# Side-chain swaps in a minibinder against an ABM domain-containing protein

The target was an ABM domain-containing protein from Gammaproteobacteria.

Target sequence: MEKSKVSIYTFELNQGVSEEQLICASAQVDALLLRIDGFMYRSLTRIDGGQWQDIMYWNSEAARVRGNRIESSPAFDAFISLIDERTVSFQSNSIVTQVYPQMEVA

Starting binder, 66 residues: EEEEEEDEEVLLFRLRIGFEQAESAVEELEEALENGDEEEAEEILMEIERLLEWLIRRMRKIRRRR

Modelled complex:
Amino acid sequence: MEKSKVSIYTFELNQGVSEEQLICASAQVDALLLRIDGFMYRSLTRIDGGQWQDIMYWNSEAARVRGNRIESSPAFDAFISLIDERTVSFQSNSIVTQVYPQMEVA
Amino acid sequence: EEEEEEDEEVLLFRLRIGFEQAESAVEELEEALENGDEEEAEEILMEIERLLEWLIRRMRKIRRRR
């Protein structure tokens, strides 16, 4: 059985970029991700000290890699332009367990 | 006024992240092959190929700007 994957990007914003700018650009990226087969869920979160994590869940490794198709879109260009590229780290992990309310209740 | 949405540093960063993603995908490909899961391995390979094509196009953009 193929395991779901999580992608985690940690980054800081370029000087002068507001949280509102990031949120606005992120909404356009959401639309791109929703069209990728195998995309499950995304959370854009703040971390203490001015860092951010963009966390995405995929139902397979192939789906996770497929997510890179959004990088050809102007909406993604706009989003990435707000990020200080020197601060970006990427991590991908296999999901061992997960639970959320979508089965019969959510 | 030199506002470029295609800053060279951004282009290089996208290349670096793309290669990191490809490296992770190769690790999963190795696992799929060890498990004998040919269908999974083929799907991963297909998506890696697409990612590499995208990376090649980004590299061509950098060369054209020189």

All structures and binding outcomes here are computed predictions, and none was tested by experiment.

1. The first candidate carried L51→I in the binder's second helix, where the leucine lay against target V65 and N68. It was a much poorer predicted binder than the starting design and was dropped. No reliable binding mode emerged. Isoleucine branches closer to the backbone than leucine, but the contacts did not explain so large an effect.

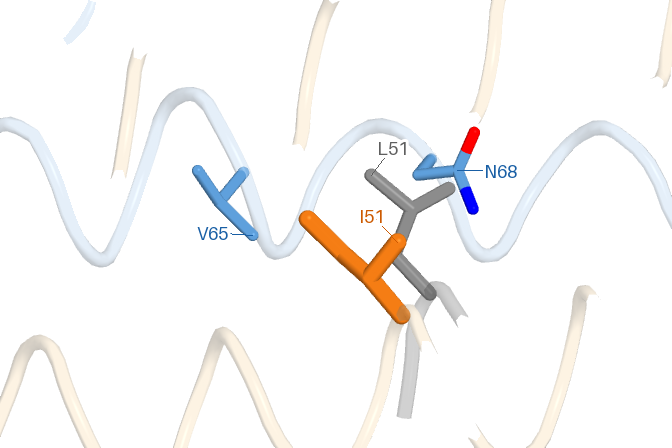
L51→I beside target V65 and N68, with the old side chain gray, the new one orange and target residues blue. These views use one predicted model apiece and draw its polar contacts as dashes; some don't hold up in repeat predictions, and the text doesn't count them.

2. E6→Q + V10→T + S24→A altered a loop residue with no lasting target contact and two first-helix residues. V10 grazed target I80 and E85, while S24 grazed E61, R64, F90 and S92. The combination was predicted to stabilize the complex and became the best design so far. Q6 and T10 behaved like their predecessors, A24 stayed near E61 and R64, and binder E31 gained a salt bridge to target K3. Alanine's preference for helices may have helped, although no swap was isolated.

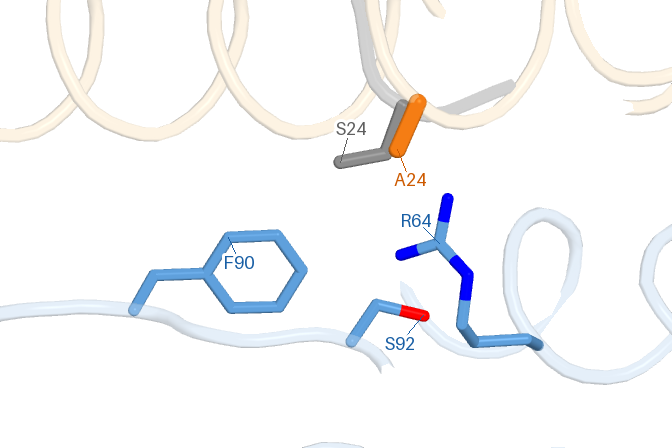
S24→A with target R64, F90 and S92.

3. E9→D + F13→M + R14→F changed the first helix. E9 sat near the like-charged target E85, and F13 rested on E85 and V88. R14 contacted target F76 and I80, hydrogen-bonded to the E71 backbone and paired with D77. The result was a far poorer predicted binder, which could not be placed with confidence. Phenylalanine can make neither of the arginine's polar bonds, one plausible cause among the three swaps.

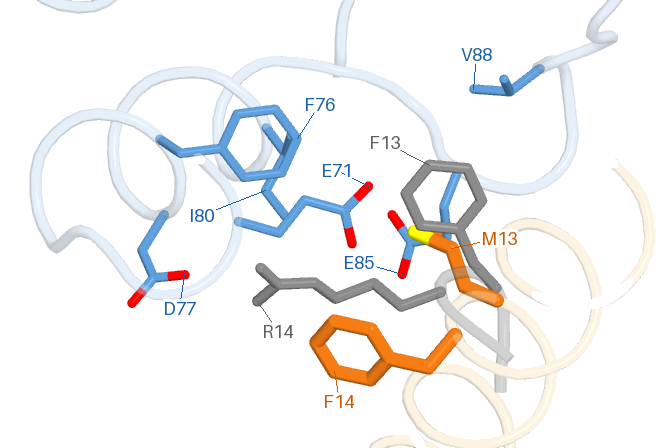
F13→M and R14→F, overlaid on the earlier design's pose, with target E71, F76, D77, I80, E85 and V88.

4. Next came E28→P + E43→W + E47→G. E28 touched target E61 and formed a salt bridge with K5, and E43 lay near the acidic target E2. E47 covered target A62, V65 and R66 while pairing with R66 and R69. These swaps were predicted to destabilize the complex severely, leaving its arrangement uncertain. They removed acidic partners of basic target residues, and proline and glycine may also have weakened both helices.

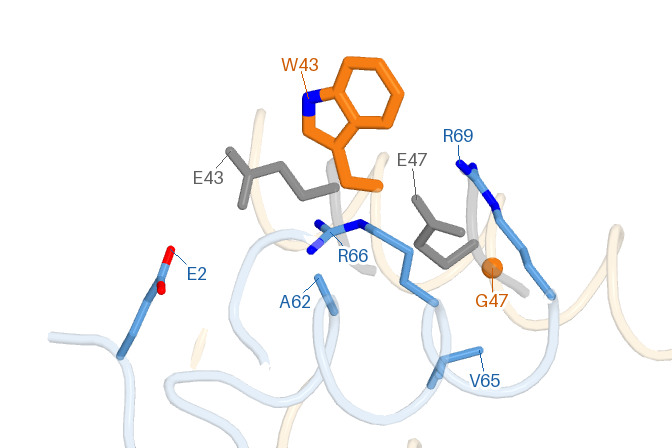
E47→G and E43→W, overlaid on the earlier design's pose, with target E2, A62, V65, R66 and R69.

5. In A25→Q + I48→V + L51→Q, the original A25 made a backbone hydrogen bond with target E61, I48 brushed target V65, and L51 met V65 and N68. Against the best design so far, this was a much poorer predicted binder, with no dependable model of the complex. Crowding at position 25 or loss of nonpolar surface around V65 could have been responsible.

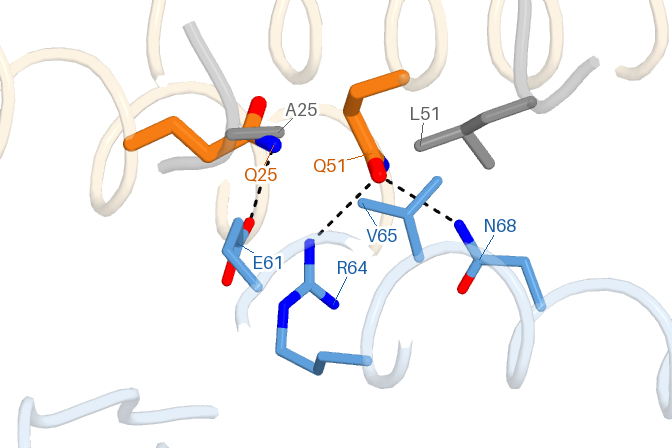
A25→Q and L51→Q with target E61, R64, V65 and N68.

6. E20→L + D37→E + E40→D involved light contacts from E20 to target F90 and from loop residue D37 to target M1, plus a firmer one from E40 to target E2. The candidate was a poorer predicted binder and was set aside. L20 settled against F90, binder I17 reached target Y9, and E37 still skimmed M1. D40, however, brought its negative charge close to E2, and that repulsion may have outweighed the added packing.

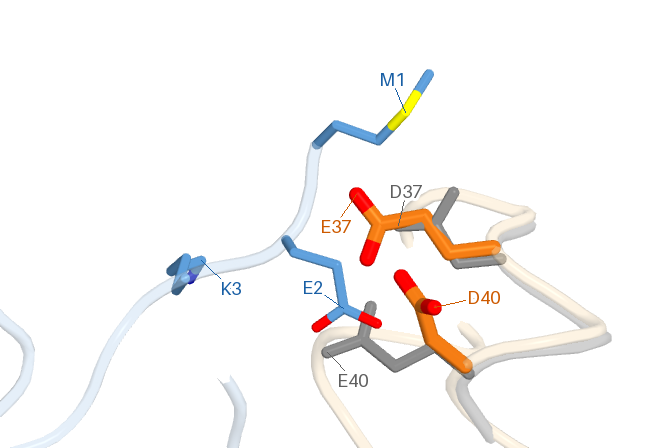
E40→D and D37→E with target M1, E2 and K3.

7. F13→L + E20→S + E47→D replaced the ring against target E85 and V88, the glutamate at the edge of target F90, and the glutamate bridging target R66 and R69. A large destabilization of the complex was predicted, and the binder's position was unresolved. Aspartate keeps the charge but may be too short to reach both arginines. The smaller residues at 13 and 20 could also have contributed.

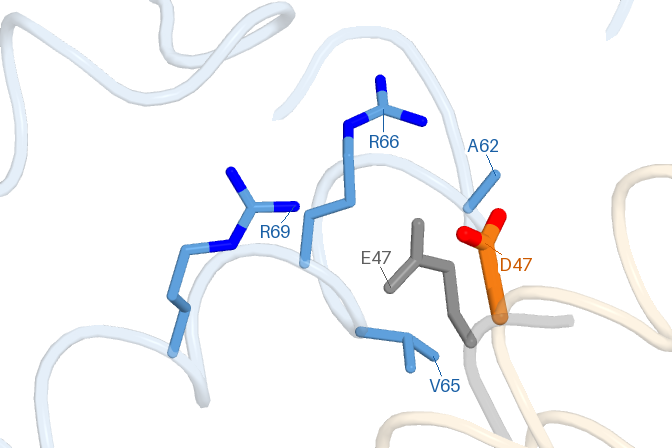
E47→D with target A62, V65, R66 and R69.

8. A25→R was tried alone, at the alanine whose backbone bonded to target E61. It gave a far poorer predicted binder that lacked a credible docked structure. Although arginine could in principle pair with E61, the binder probably approached the target helix too closely here to admit a long side chain.

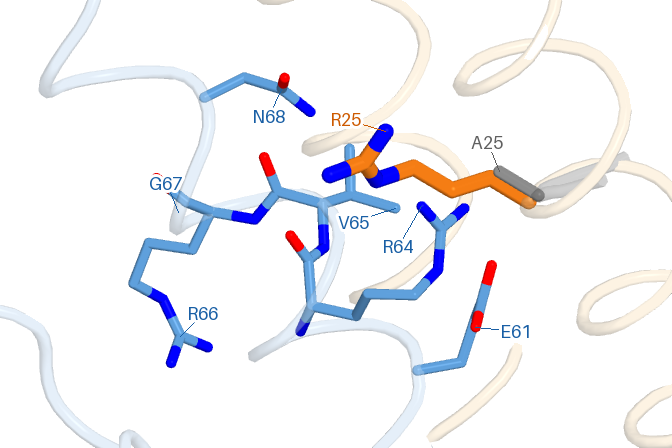
A25→R, overlaid on the earlier design's pose, with target E61, R64, V65, R66, G67 and N68.

9. The swaps E20→I + E43→K + I44→A affected a slight contact with target F90, an acid near target E2, and an isoleucine nestled against target E61 and A62. Together they were predicted to destabilize the complex greatly. No trustworthy interface was obtained. Lysine should suit the charge of E2, so lost packing at position 44 was a reasonable suspect, though an unconfirmed one.

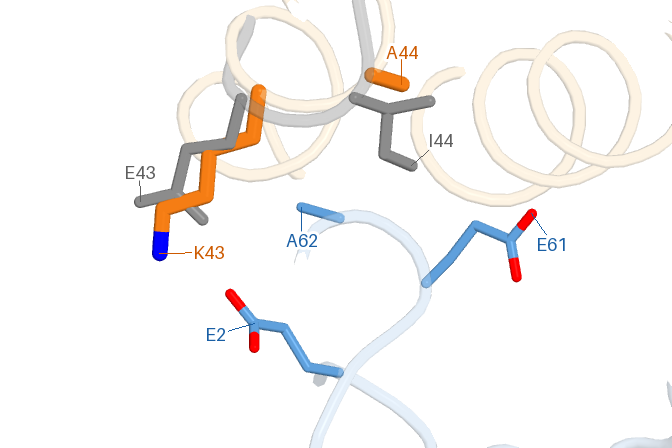
E43→K and I44→A, overlaid on the earlier design's pose, with target E2, E61 and A62.

10. L51→Q was then made by itself, replacing the leucine against target V65 and N68. Predicted binding was essentially unchanged, and the leucine was retained. Q51 left V65 but touched and hydrogen-bonded to N68, while binder Q21 gained a hydrogen bond to target E71. Polar bonds apparently offset the lost nonpolar contact, which pointed to A25→Q or I48→V as the trouble in candidate 5.

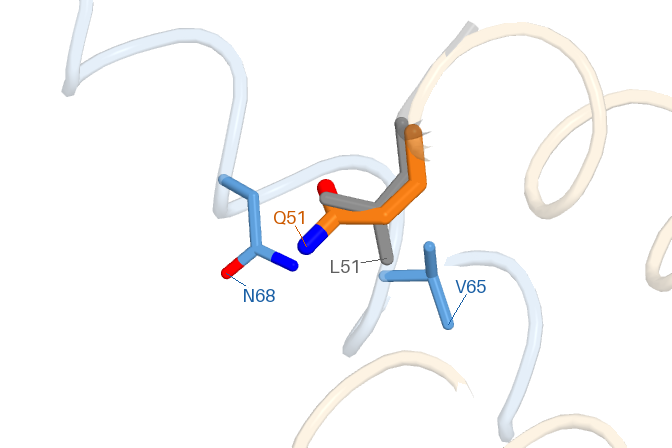
L51→Q with target V65 and N68.

11. R14→K exchanged the arginine that bound target D77 and the E71 backbone and leaned on F76 and I80. This yielded a better predicted binder, and the swap was carried forward. K14 kept both polar bonds and the F76 contact but no longer lay against I80. Binder W54 gained a hydrogen bond to target S72. The slimmer cation may have let the neighboring surfaces fit more closely.

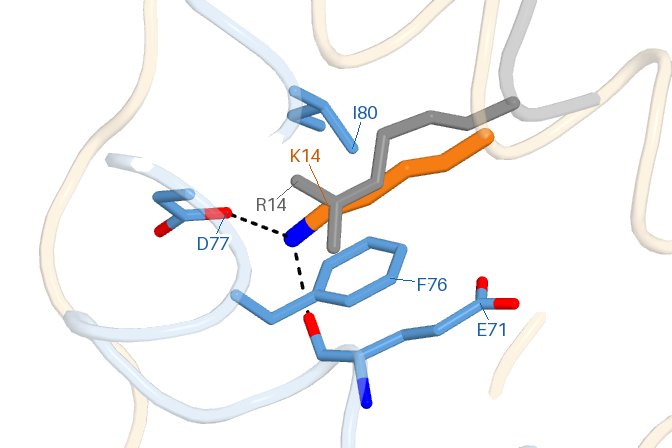
R14→K with target E71, F76, D77 and I80.

12. R50→E reversed the charge of a second-helix arginine that pressed against target R69. The swap was predicted to stabilize the complex and was kept. E50 formed a salt bridge with R69, and turning repulsion into attraction was the likely benefit. Elsewhere, binder R58 paired with target E71 and binder Q6 reached target D77. W54 came to rest on target S72, giving up its hydrogen bond there and its contact with E71.

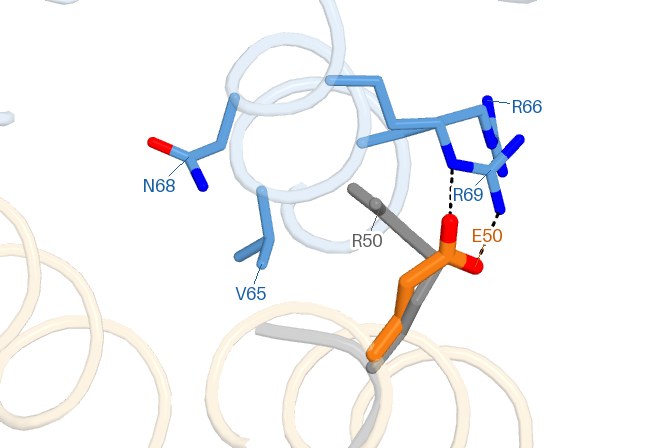
R50→E with target V65, R66, N68 and R69.

13. L12→H + Q21→N + W54→R included one residue with no persistent target contact, L12. Q21 touched target F90 and hydrogen-bonded to Y9 and, through the backbone, to R64, while W54 lay on target S72. A better predicted binder resulted, becoming the best design so far. N21 kept those contacts and added hydrogen bonds to R64 and N68, and binder I17 met target Y9. H12 stayed clear of the target. R54 sat against the like-charged target R69, and the E50 salt bridge disappeared, as did a contact from binder E3 to S72. The richer network around N21 plausibly outweighed these costs, but that swap was not tested alone.

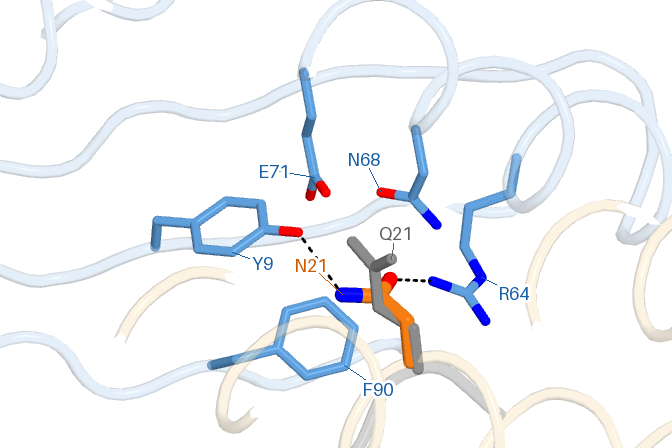
Q21→N with target Y9, R64, N68, E71 and F90.

14. A25→G + L51→V + R63→A shortened the alanine at target E61, the leucine now touching only target V65, and an arginine outside the interface. The candidate was a comparable predicted binder and was not adopted. G25 preserved the backbone bond, consistent with a site that tolerates small residues, and A63 made no lasting contact. V51 and R54 met target N68, with R54 gaining a hydrogen bond there as N21 lost its own. E50 paired with target R69 again, so gains and losses may have cancelled.

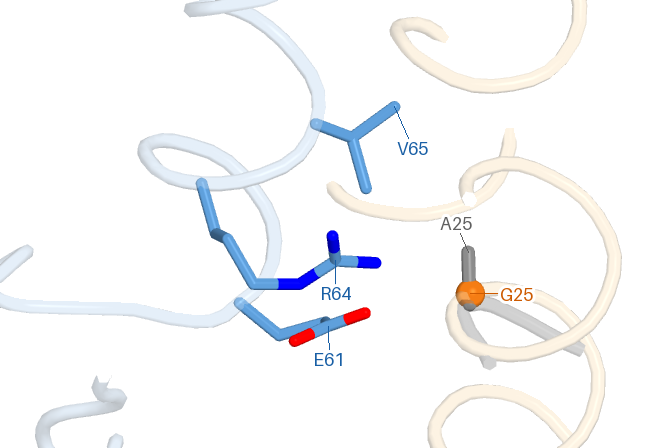
A25→G with target E61, R64 and V65.

15. L51→V alone trimmed the leucine on target V65. It was predicted neither to stabilize nor to destabilize the complex appreciably, so leucine stayed. V51 only skimmed V65 and N68, and N21 lost its hydrogen bond to N68. Possibly in compensation, R54 moved from target R69 toward N68 and E50 regained its salt bridge. Since valine also branches near the backbone, branching alone could not explain the earlier isoleucine result.

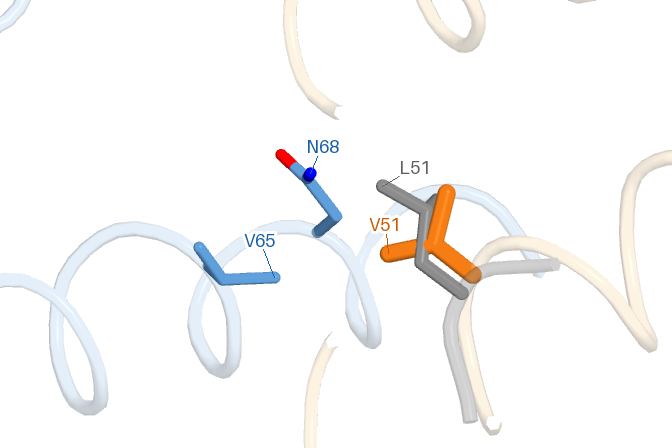
L51→V with target V65 and N68.

16. A24→M + A25→Y + E47→Q replaced two alanines, A24 loosely touching target E61, R64, F90 and S92 and A25 bonded to E61, along with the partner of target R66 and R69. This was a much poorer predicted binder, for which no convincing placement was found. Bulk at position 25 and loss of the charge at 47 were both plausible causes, and methionine may have added crowding.

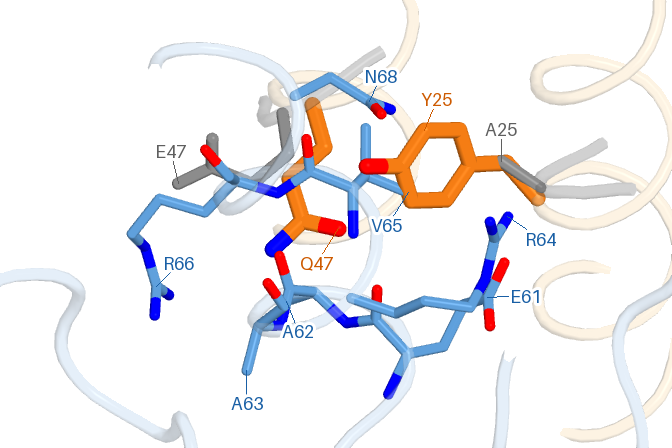
E47→Q and A25→Y, overlaid on the earlier design's pose, with target E61, A62, A63, R64, V65, R66 and N68.

17. R16→E + E28→K + R58→Q changed three charges. R16 brushed target E85, E28 touched target E61 and paired with K5, and R58 paired with target E71. The set was predicted to destabilize the complex and was not kept. E16 lost contact, while K28 and Q58 stayed near their partners without salt bridges. The bonds from binder A25 to target E61 and from binder E31 to target K3 also vanished. New packing of T10 and K14 against target I80, and of F13 against target I83, apparently could not repay these losses.

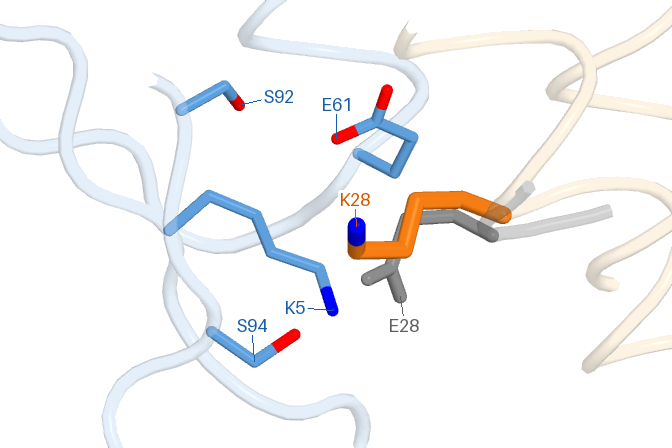
E28→K with target K5, E61, S92 and S94.

The best design overall was candidate 13, a far better predicted binder than the start, with a confidently modelled interface. It carried E6→Q + V10→T + L12→H + R14→K + Q21→N + S24→A + R50→E + W54→R.

Final binder: EEEEEQDEETLHFKLRIGFENAEAAVEELEEALENGDEEEAEEILMEIEELLERLIRRMRKIRRRR

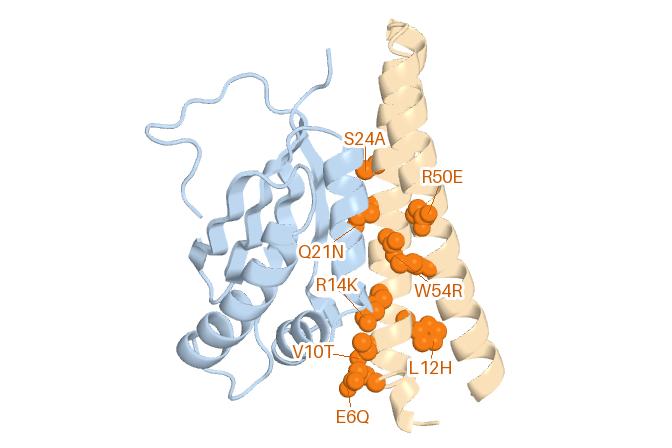
The final complex, with the target pale blue, the binder pale orange and side chains that differ from the start as orange spheres.

For this target, the predictions favor a first helix that combines nonpolar packing with well-placed polar groups. Binder F13 covered target I80, E85 and V88, and I17 met Y9. Position 14 suited a cation, lysine more than arginine, for target D77 and the E71 backbone. Position 21 suited a small amide among target Y9, R64 and N68, and position 25 a small side chain beside target E61.

The predictions also favor complementary charges: glutamates at binder positions 28 and 31 for target K5 and K3, a glutamate at 47 for R66 and R69, another at 50 near R69, and arginine at 58 for E71. Nonpolar I44 lay against target E61, and position 51 accepted leucine, glutamine or valine. The clearest things to avoid are arginine at 25, and probably other bulky residues there, and isoleucine at 51. Shortening or neutralizing E47, reversing E28, shrinking F13 or I44, and bringing an acid closer to target E2 also appeared unfavorable, although these were seen only in combined swaps.